The starting design is an 85-residue minibinder against an enoyl-CoA hydratase-related protein from Alphaproteobacteria.

Target sequence: MLLRAAELRFSRPGGGPVGIAADDARFGLPEVRRGLIASAGGLYRLPRIVPRVVAMEMITTGRPINAAEALGFGLVNRVVPSHDVLAEAMKLAREVRANAPLAVRESVRIARIASGFDDAVLRSDAEQSQSSLQQTSDYMEGAVAFLEKRAPRWHGR

Starting design: MSDDPDEPLAYVEGDVVVASLPFPGGNDSVDVVLPVDQVKDNAEKLEKEPEPVRSLIRRLANGEIVDTYDDAFQRRMQKIEDDLQ

Modelled complex:
């Protein structure tokens, strides 16, 4: 009963920071209470997501925060009743799925590496991705669907 | 909740339940991931979920054998074949 959350994951290249929390969810890094550290990534991911002082307090005390605090600090996207967590997560996933697959994949890829590179490197990467996306049939479909005021039909190519 | 072509693949992967929405083109997906233990402990609260997720949750809570990715994929292909009649 300590953690009740669903998260979105993007396959290949996976990894997504998006989460839906139950209203009774708790979030913490309790390892210091057992003489250990959060070696699975929490020590460097948490300070990138929440205010630094909040992260340090959570890390050094092992004390969890509740769902409302997690929402307020930007650790999760939404808080819902526990029985709605999966439905709300699926609703968000369908919203993501409604977009051009290759554009989503490239956007997520660049966003994931953003903290590790200078803007000049990231800009060059993004420009190459954009040039490649402009060669796809989905690029043309997006433009045509917009002009025709209809939903686009993506094919992932 | 979704039509047959837009239904998620529902399966277990290690210690998580996965509801996977494949993108068109077949190579990418956006997945909803929940810990198995949370699903088991709250199965009756999750019974309003649409198929195939609801059946997976029920089987998991009953200790039954649950789908892997390959099982979910084959079940989807069989459903498509049946609906063509």
């Amino acid at each position: 009963m300590l953690l009740r959350a669903a998260e979105l994951r993007f396959s290949r290249p996976g990894g997504g920071p998006v989460g839906i929390a139950a209203d009774d969810a708790r979030f913490g890094l309790p390892e210091v209470r057992r003489g250990l550290i959060a070696s699975a990534g929490g020590l460097y991911r948490l300070p990138r997501i929440v205010p630094r002082v909040v992260a340090m307090e959570m890390i050094t005390t092992g004390r969890p925060i509740n769902a409302a605090e997690a929402l307020g600090f930007g650790l999760v996207n939404r808080v819902v009743p526990s029985h709605d967590v999966l439905a709300e997560a699926m609703k968000l996933a369908r919203e993501v799925r409604a977009n051009a697959p290759l554009a989503v994949r490239e956007s997520v890829r660049i966003a994931r590496i953003a903290s590790g590179f200078d803007d000049a490197v990231l800009r060059s990467d993004a420009e190459q991705s954009q040039s490649s996306l402009q060669q796809t049939s989905d690029y043309m479909e997006g433009a045509v669907a917009f002009l025709e005021k209809r939903a686009p039909r993506w094919h992932g190519r | 909740m979704s039509d047959d072509p837009d239904e998620p693949l529902a399966y277990v992967e290690g210690d998580v339940v996965v509801a996977s929405l494949p993108f068109p083109g077949g190579n990418d997906s956006v997945d909803v991931v929940l810990p198995v233990d949370q699903v088991k402990d709250n199965a009756e609260k999750l019974e309003k979920e649409p198929e195939p997720v609801r059946s997976l949750i029920r089987r998991l809570a009953n200790g039954e054998i649950v789908d892997t990715y390959d099982d979910a994929f084959q079940r989807r292909m069989q459903k498509i074949e049946d609906d063509l009649q």

The binder's third strand pairs with the target's edge strand through backbone hydrogen bonds to Glu7, Arg9 and Ser11. Binder Leu21, Val30, Val32 and Leu34 cover the adjoining target helix, which carries Leu86, Met90, Ala93 and Arg97, while a binder loop reaches target Pro101 and Trp154. All structures and binding effects described here are computed, and none has been measured. Each trial mutates the baseline, the best binder so far.

## Trial 1

V18I, L21H and V33I alter the binder's sheet. Val18 grazes target Arg9, Leu21 packs against Met90, Ala93 and Arg94, and Val33 pairs with Glu7. The combination is predicted to be damaging. Both isoleucines preserve the old contacts, but His21 loses target Arg94, and its polar ring may suit this greasy patch less well.

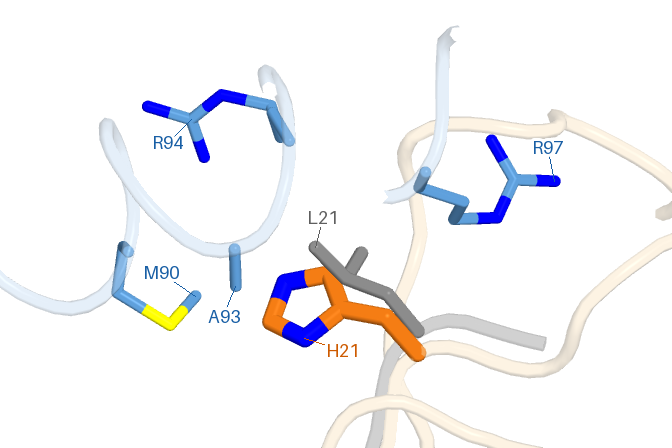
L21H beside target Met90, Ala93, Arg94 and Arg97, with the old side chain gray, the new one orange and target residues blue. These views use one predicted model apiece and draw its polar contacts as dashes; the text counts only contacts that most of the models share.

## Trial 2

Y11E, P24R and K48E replace a tyrosine brushing target Arg9, a proline resting on Arg97, Trp154 and His155, and a lysine salt-bridged to Asp84. The predicted effect is strongly damaging. Neither glutamate holds a contact, and Arg24 only skims the proline's site. A compact ring probably fits against the target tryptophan better than a long, charged chain.

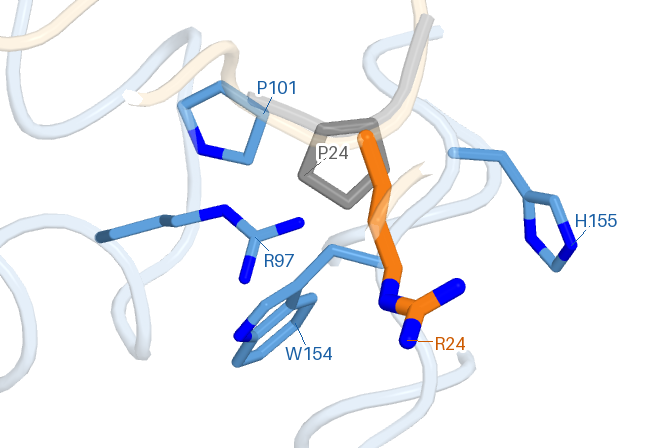
P24R near target Arg97, Pro101, Trp154 and His155.

## Trial 3

F23E, P35S and K48N come together. Binder Phe23 lies on target Val96, Arg97, Pro101 and Val104, Pro35 grazes Ala5, and Lys48 pairs with Asp84. The set is predicted to be tolerated, with no gain. Glu23 trades most of its packing for a salt bridge to target Arg105, and Ser35 adds backbone pairing with Ala5, which may offset the losses, including the bridge to Asp84.

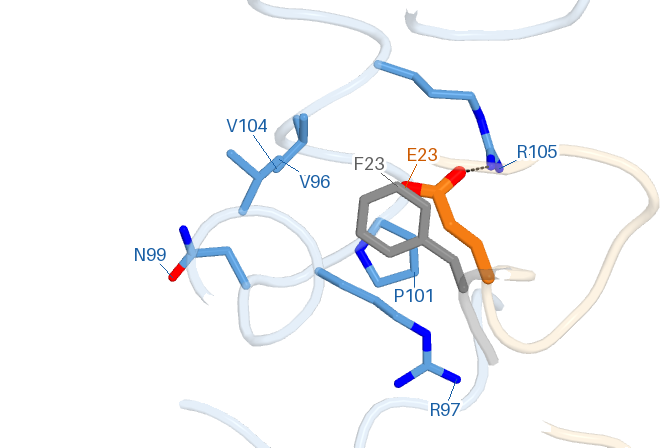
F23E among target Val96, Arg97, Pro101, Val104 and Arg105.

## Trial 4

F23Y adds a hydroxyl to the same phenylalanine, and L34A shortens a leucine touching target Ala6 and Leu86. Together they are predicted to be damaging. Tyr23 hydrogen-bonds to the target backbone at Val96, Arg97 and Asn99 but stops packing against Val96 and Val104. Ala34 no longer reaches Leu86, so lost nonpolar contact may outweigh the new bonds.

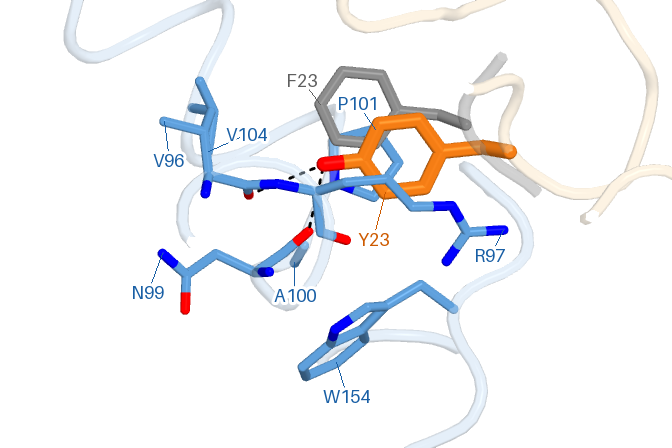
F23Y with target Val96, Arg97, Asn99, Pro101 and Trp154.

## Trial 5

P22L, V30E and L34V affect a backbone bond to target Arg97, a valine nestled among Leu8, Phe10, Ala93, Val96 and Arg97, and the leucine on Ala6 and Leu86. A damaging effect is predicted. Leu22 and Val34 retain their partners, while Glu30 puts a carboxylate in a largely hydrophobic pocket, where shedding water is probably costly.

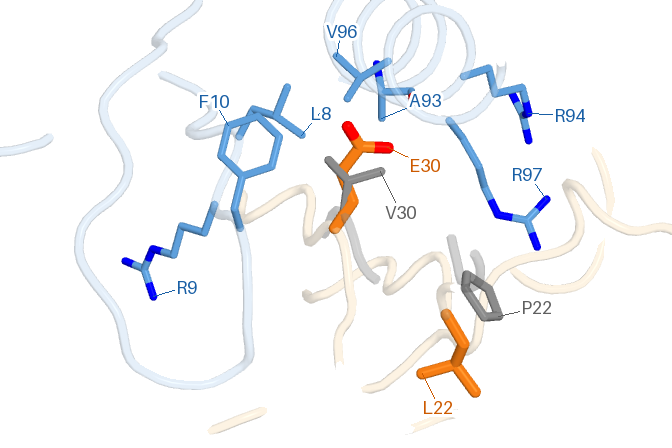
V30E and P22L near target Leu8, Phe10, Ala93, Val96 and Arg97.

## Trial 6

P24M replaces the proline against target Trp154, and D31Y replaces an aspartate that binds Arg9 through both backbone and side chain. This pair is predicted to be strongly damaging. No reliable binding arrangement emerges, so contacts cannot explain the result, although losing the proline may loosen the binder's loop.

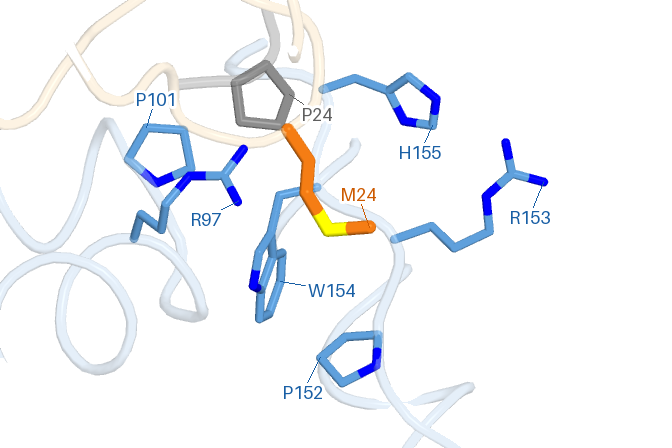
P24M near target Arg97, Pro101, Trp154 and His155.

## Trial 7

P8Y, L21V and P35F change a proline on target Met90, the leucine over Met90, Ala93 and Arg94, and the proline near Ala5. The prediction is that they are damaging. Tyr8 still meets target Met90, Phe35 finds no lasting partner, and Val21 touches only Arg97. Valine seems too short to cover the helix as leucine does.

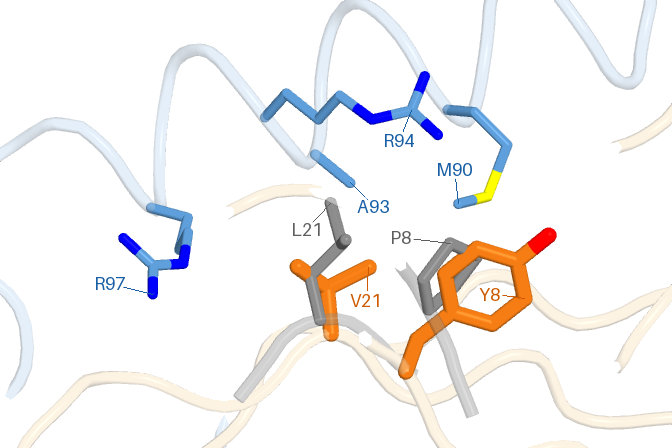
L21V and P8Y by target Met90, Ala93, Arg94 and Arg97.

## Trial 8

E13M removes a glutamate paired with target Arg9, and V32F enlarges a valine seated on Ala89 and Met90. Their predicted effect is strongly damaging, and the binder cannot be placed with confidence. A phenyl ring may crowd the space between sheet and helix, but no contacts are available to support that inference.

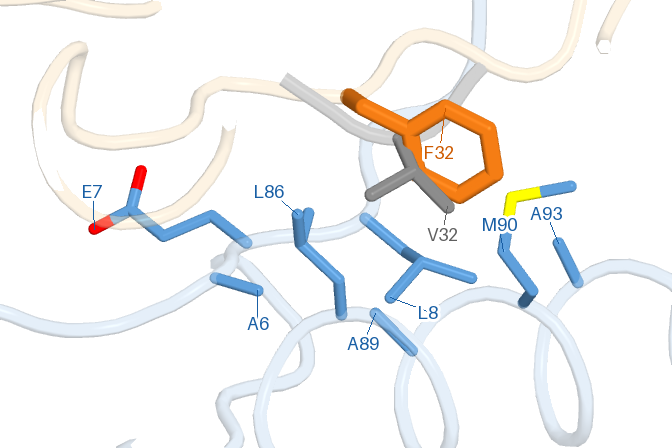
V32F near target Leu8, Leu86, Ala89, Met90 and Ala93.

## Trial 9

P8I replaces the proline on target Met90, and Q38L replaces a glutamine that lies against Arg4 and hydrogen-bonds to the Ala5 backbone. The pair is predicted to be advantageous and becomes the baseline. Ile8 makes only glancing contact, whereas Leu38 keeps target Arg4 and reaches Val85. Nearby, binder Asn42 gains hydrogen bonds to target Ser82 and His83. Better packing at this end is a plausible cause, though neither mutation is tested alone.

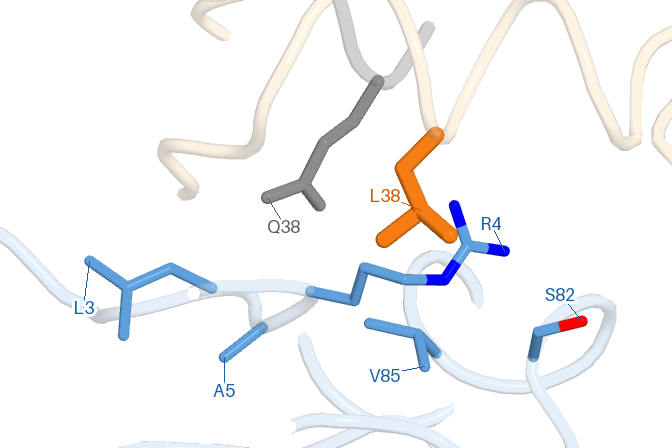
Q38L beside target Arg4, Ala5, Ser82 and Val85.

## Trial 10

S2G, P24L and D31P alter a serine grazing target Arg97, the proline on Trp154, and the aspartate bound to Arg9. They are predicted to be strongly damaging. The binder shifts, Gly2 has no partner, and Leu24 makes only faint contact. Pro31 keeps a backbone bond to target Arg9 without the salt bridge, and binder Ser29 unpairs from target Ser11. Proline lacks an amide hydrogen and may distort the strand.

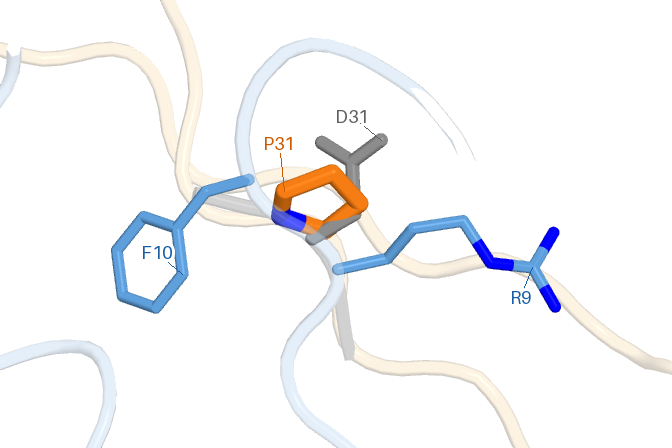
D31P opposite target Arg9 and Phe10.

## Trial 11

V16E changes a valine with no stable target contact, and L34I reshapes the leucine on target Ala6 and Leu86. These mutations are predicted to be tolerated, and the baseline stays. Ile34 adds target Val85. Glu16 bridges to target Arg9 as binder Glu13 and Asp31 lose their bridges, suggesting an exchange of partners with little net benefit.

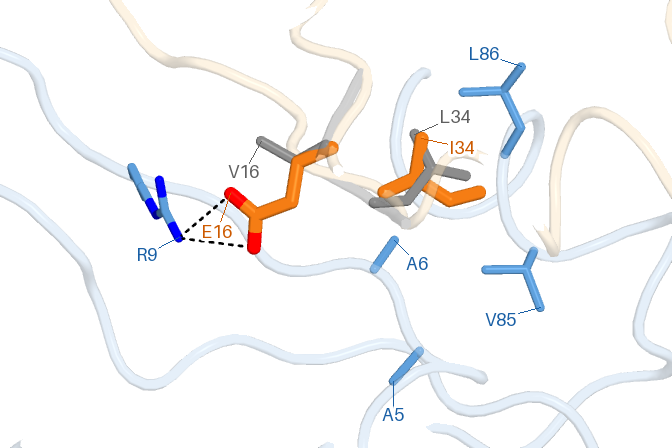
L34I and V16E with target Ala6, Arg9, Val85 and Leu86.

## Trial 12

E13Q and D31G remove the acids that form salt bridges with target Arg9. The loss is predicted to be tolerated, leaving the baseline unchanged. Gln13 hardly touches the arginine, but Gly31 preserves the backbone pairing. These salt bridges therefore appear dispensable, and are unlikely to account for the outcomes of trials 6, 8 and 10 on their own.

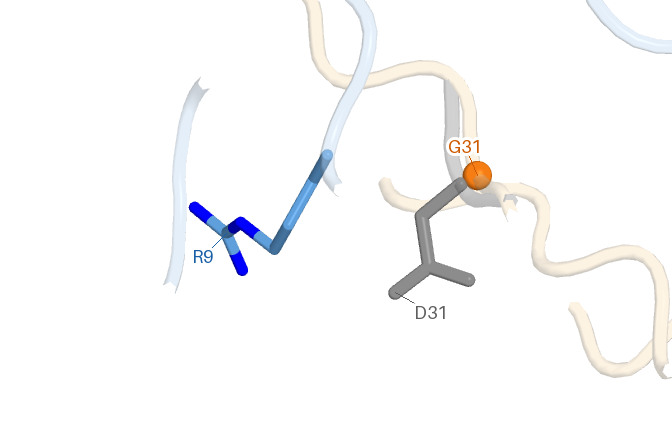
D31G next to target Arg9.

## Trial 13

E7D, L34I and P35M modify a glutamate bridged to target Arg97, the leucine on Ala6 and Leu86, and a proline skimming Leu3 and Ala5. The trio is predicted to be tolerated but no improvement. Ile34 again adds target Val85, and Met35 packs against Leu2 and Leu3 and pairs with Ala5. The shorter Asp7 loses its bridge and binder Asn42 leaves target Ser82, perhaps cancelling those gains.

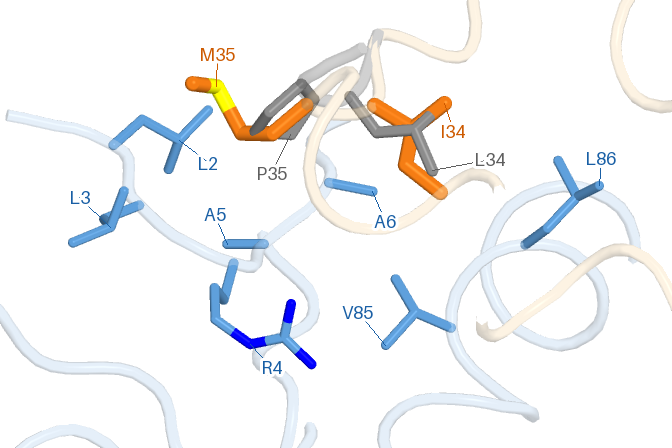
L34I and P35M along target Leu2, Leu3, Ala5, Val85 and Leu86.

## Trial 14

V32I, L38T and N42T change the valine on target Ala89 and Met90, the leucine on Arg4 and Val85, and the asparagine bonded to Ser82 and His83. The result is predicted to be damaging. Ile32 additionally reaches target Ala93, but Thr38 loses Val85 and Thr42 loses the hydrogen bonds. The threonines are probably too short to maintain this end of the interface.

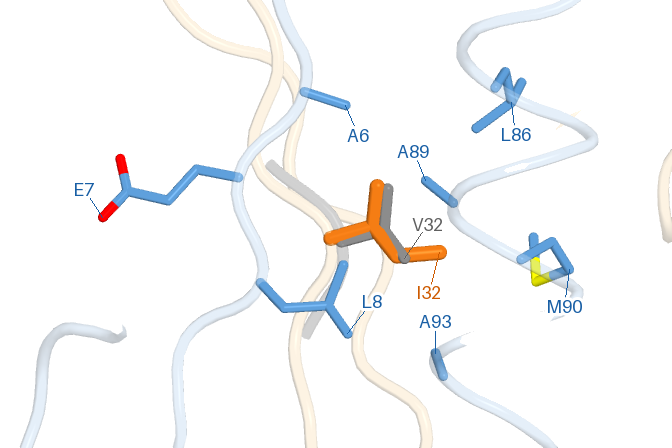
V32I near target Leu86, Ala89, Met90 and Ala93.

## Trial 15

A19Y and L21Y enlarge residues lying on target Met90, and V30E revisits the valine by Leu8 and Phe10. A strongly damaging effect is predicted. Tyr19 adds target Leu86, Tyr21 loses Ala93 and Arg94, and binder Phe23 leaves target Val96 and Arg97. Glu30 now bridges to Arg97, which apparently cannot compensate for a charge in the pocket and bulky rings on the helix.

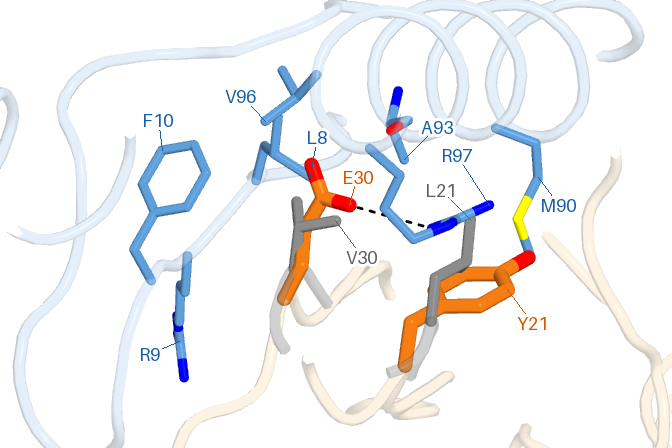
V30E and L21Y with target Leu8, Phe10, Met90, Ala93 and Arg97.

## Trial 16

V30K gives the same pocket valine a positive charge, and L34M replaces the leucine on target Ala6 and Leu86. This combination is predicted to be strongly damaging. With no trustworthy placement of the binder, the cause is uncertain, but the result fits a pocket that disfavors either charge.

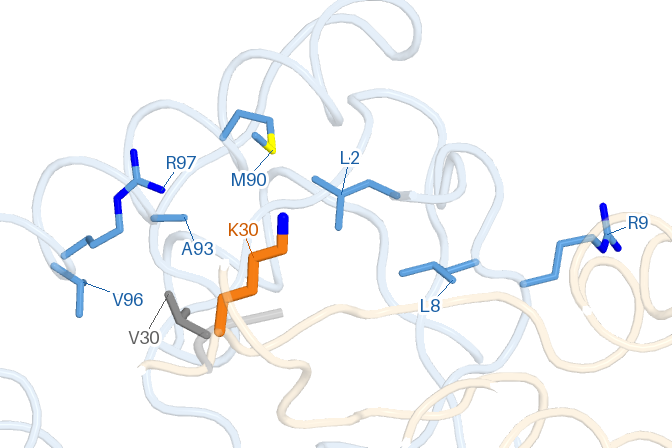
V30K near target Leu8, Ala93, Val96 and Arg97.

## Trial 17

P5D and S20R change residues without stable target contacts, and K45Q neutralizes a lysine lying against target His83. The set is predicted to be advantageous and is carried forward as the baseline. Asp5 forms a salt bridge with target Arg94, and neighboring binder Asp4 gains one with Arg97. Gln45 stays on His83, and Arg20 has no partner. Charge complementarity with the target helix is the likeliest explanation, although no mutation is isolated.

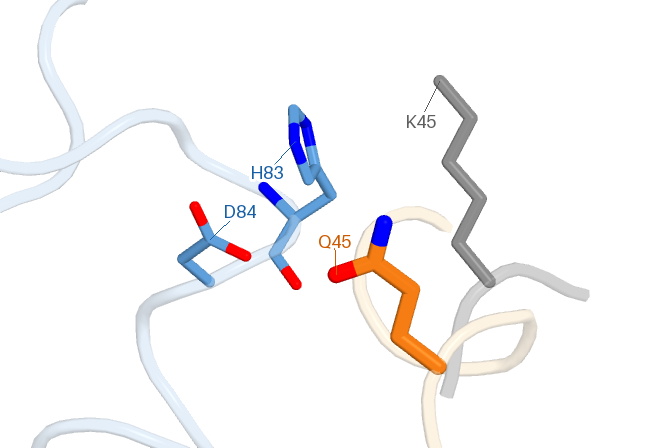
K45Q beside target His83 and Asp84.

## Trial 18

V16E again changes the noncontacting valine, and E49L replaces a glutamate resting on target Met90. The pair is predicted to be damaging. Glu16 takes over target Arg9 from binder Glu13, while Leu49 packs against Leu86 and Ala87 instead of Met90. Because V16E is tolerated in trial 11, suspicion falls on E49L, but the contacts offer no clear reason.

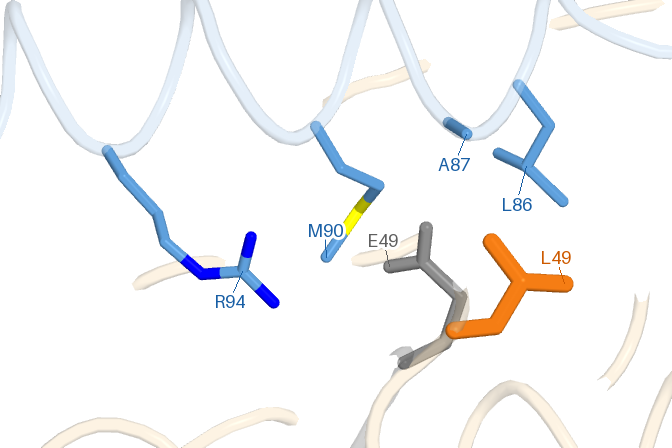
E49L near target Leu86, Ala87, Met90 and Arg94.

## Overall best design

The best design comes from trial 17 and carries P5D, P8I, S20R, Q38L and K45Q. It is predicted to bind far better than the start, with a confidently modelled interface.

Final sequence: MSDDDDEILAYVEGDVVVARLPFPGGNDSVDVVLPVDLVKDNAEQLEKEPEPVRSLIRRLANGEIVDTYDDAFQRRMQKIEDDLQ

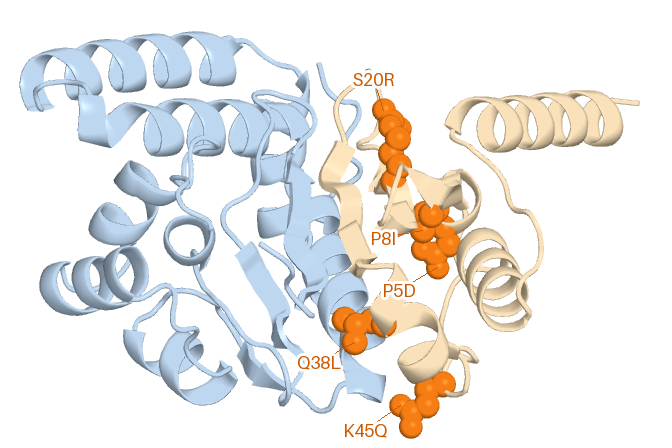
The final complex, with the target pale blue, the binder pale orange and side chains that differ from the start as orange spheres.

## What the target favors

The predictions favor a binder strand paired through residues 29, 31 and 33 with target Ser11, Arg9 and Glu7, backed by closely fitting nonpolar side chains. In the binder, these are valine at 30 in the pocket by target Leu8 and Phe10, valine at 32 and leucine at 21 over Met90, and leucine or isoleucine at 34 on Leu86. Proline is favored at binder position 24, against target Trp154, while position 23 accommodates phenylalanine or, in one combination, glutamate.

At the edges, the favored binder has Leu38 against target Val85, Asn42 bonded near Ser82, and acids facing Arg94 and Arg97. Salt bridges to target Arg9 appear optional. Most assignments are inferred from grouped mutations, but the predictions argue against charge at binder position 30, aromatic rings at 21 or 32, shorter side chains at 21, 34 or 38, proline at 31, and replacing Pro24.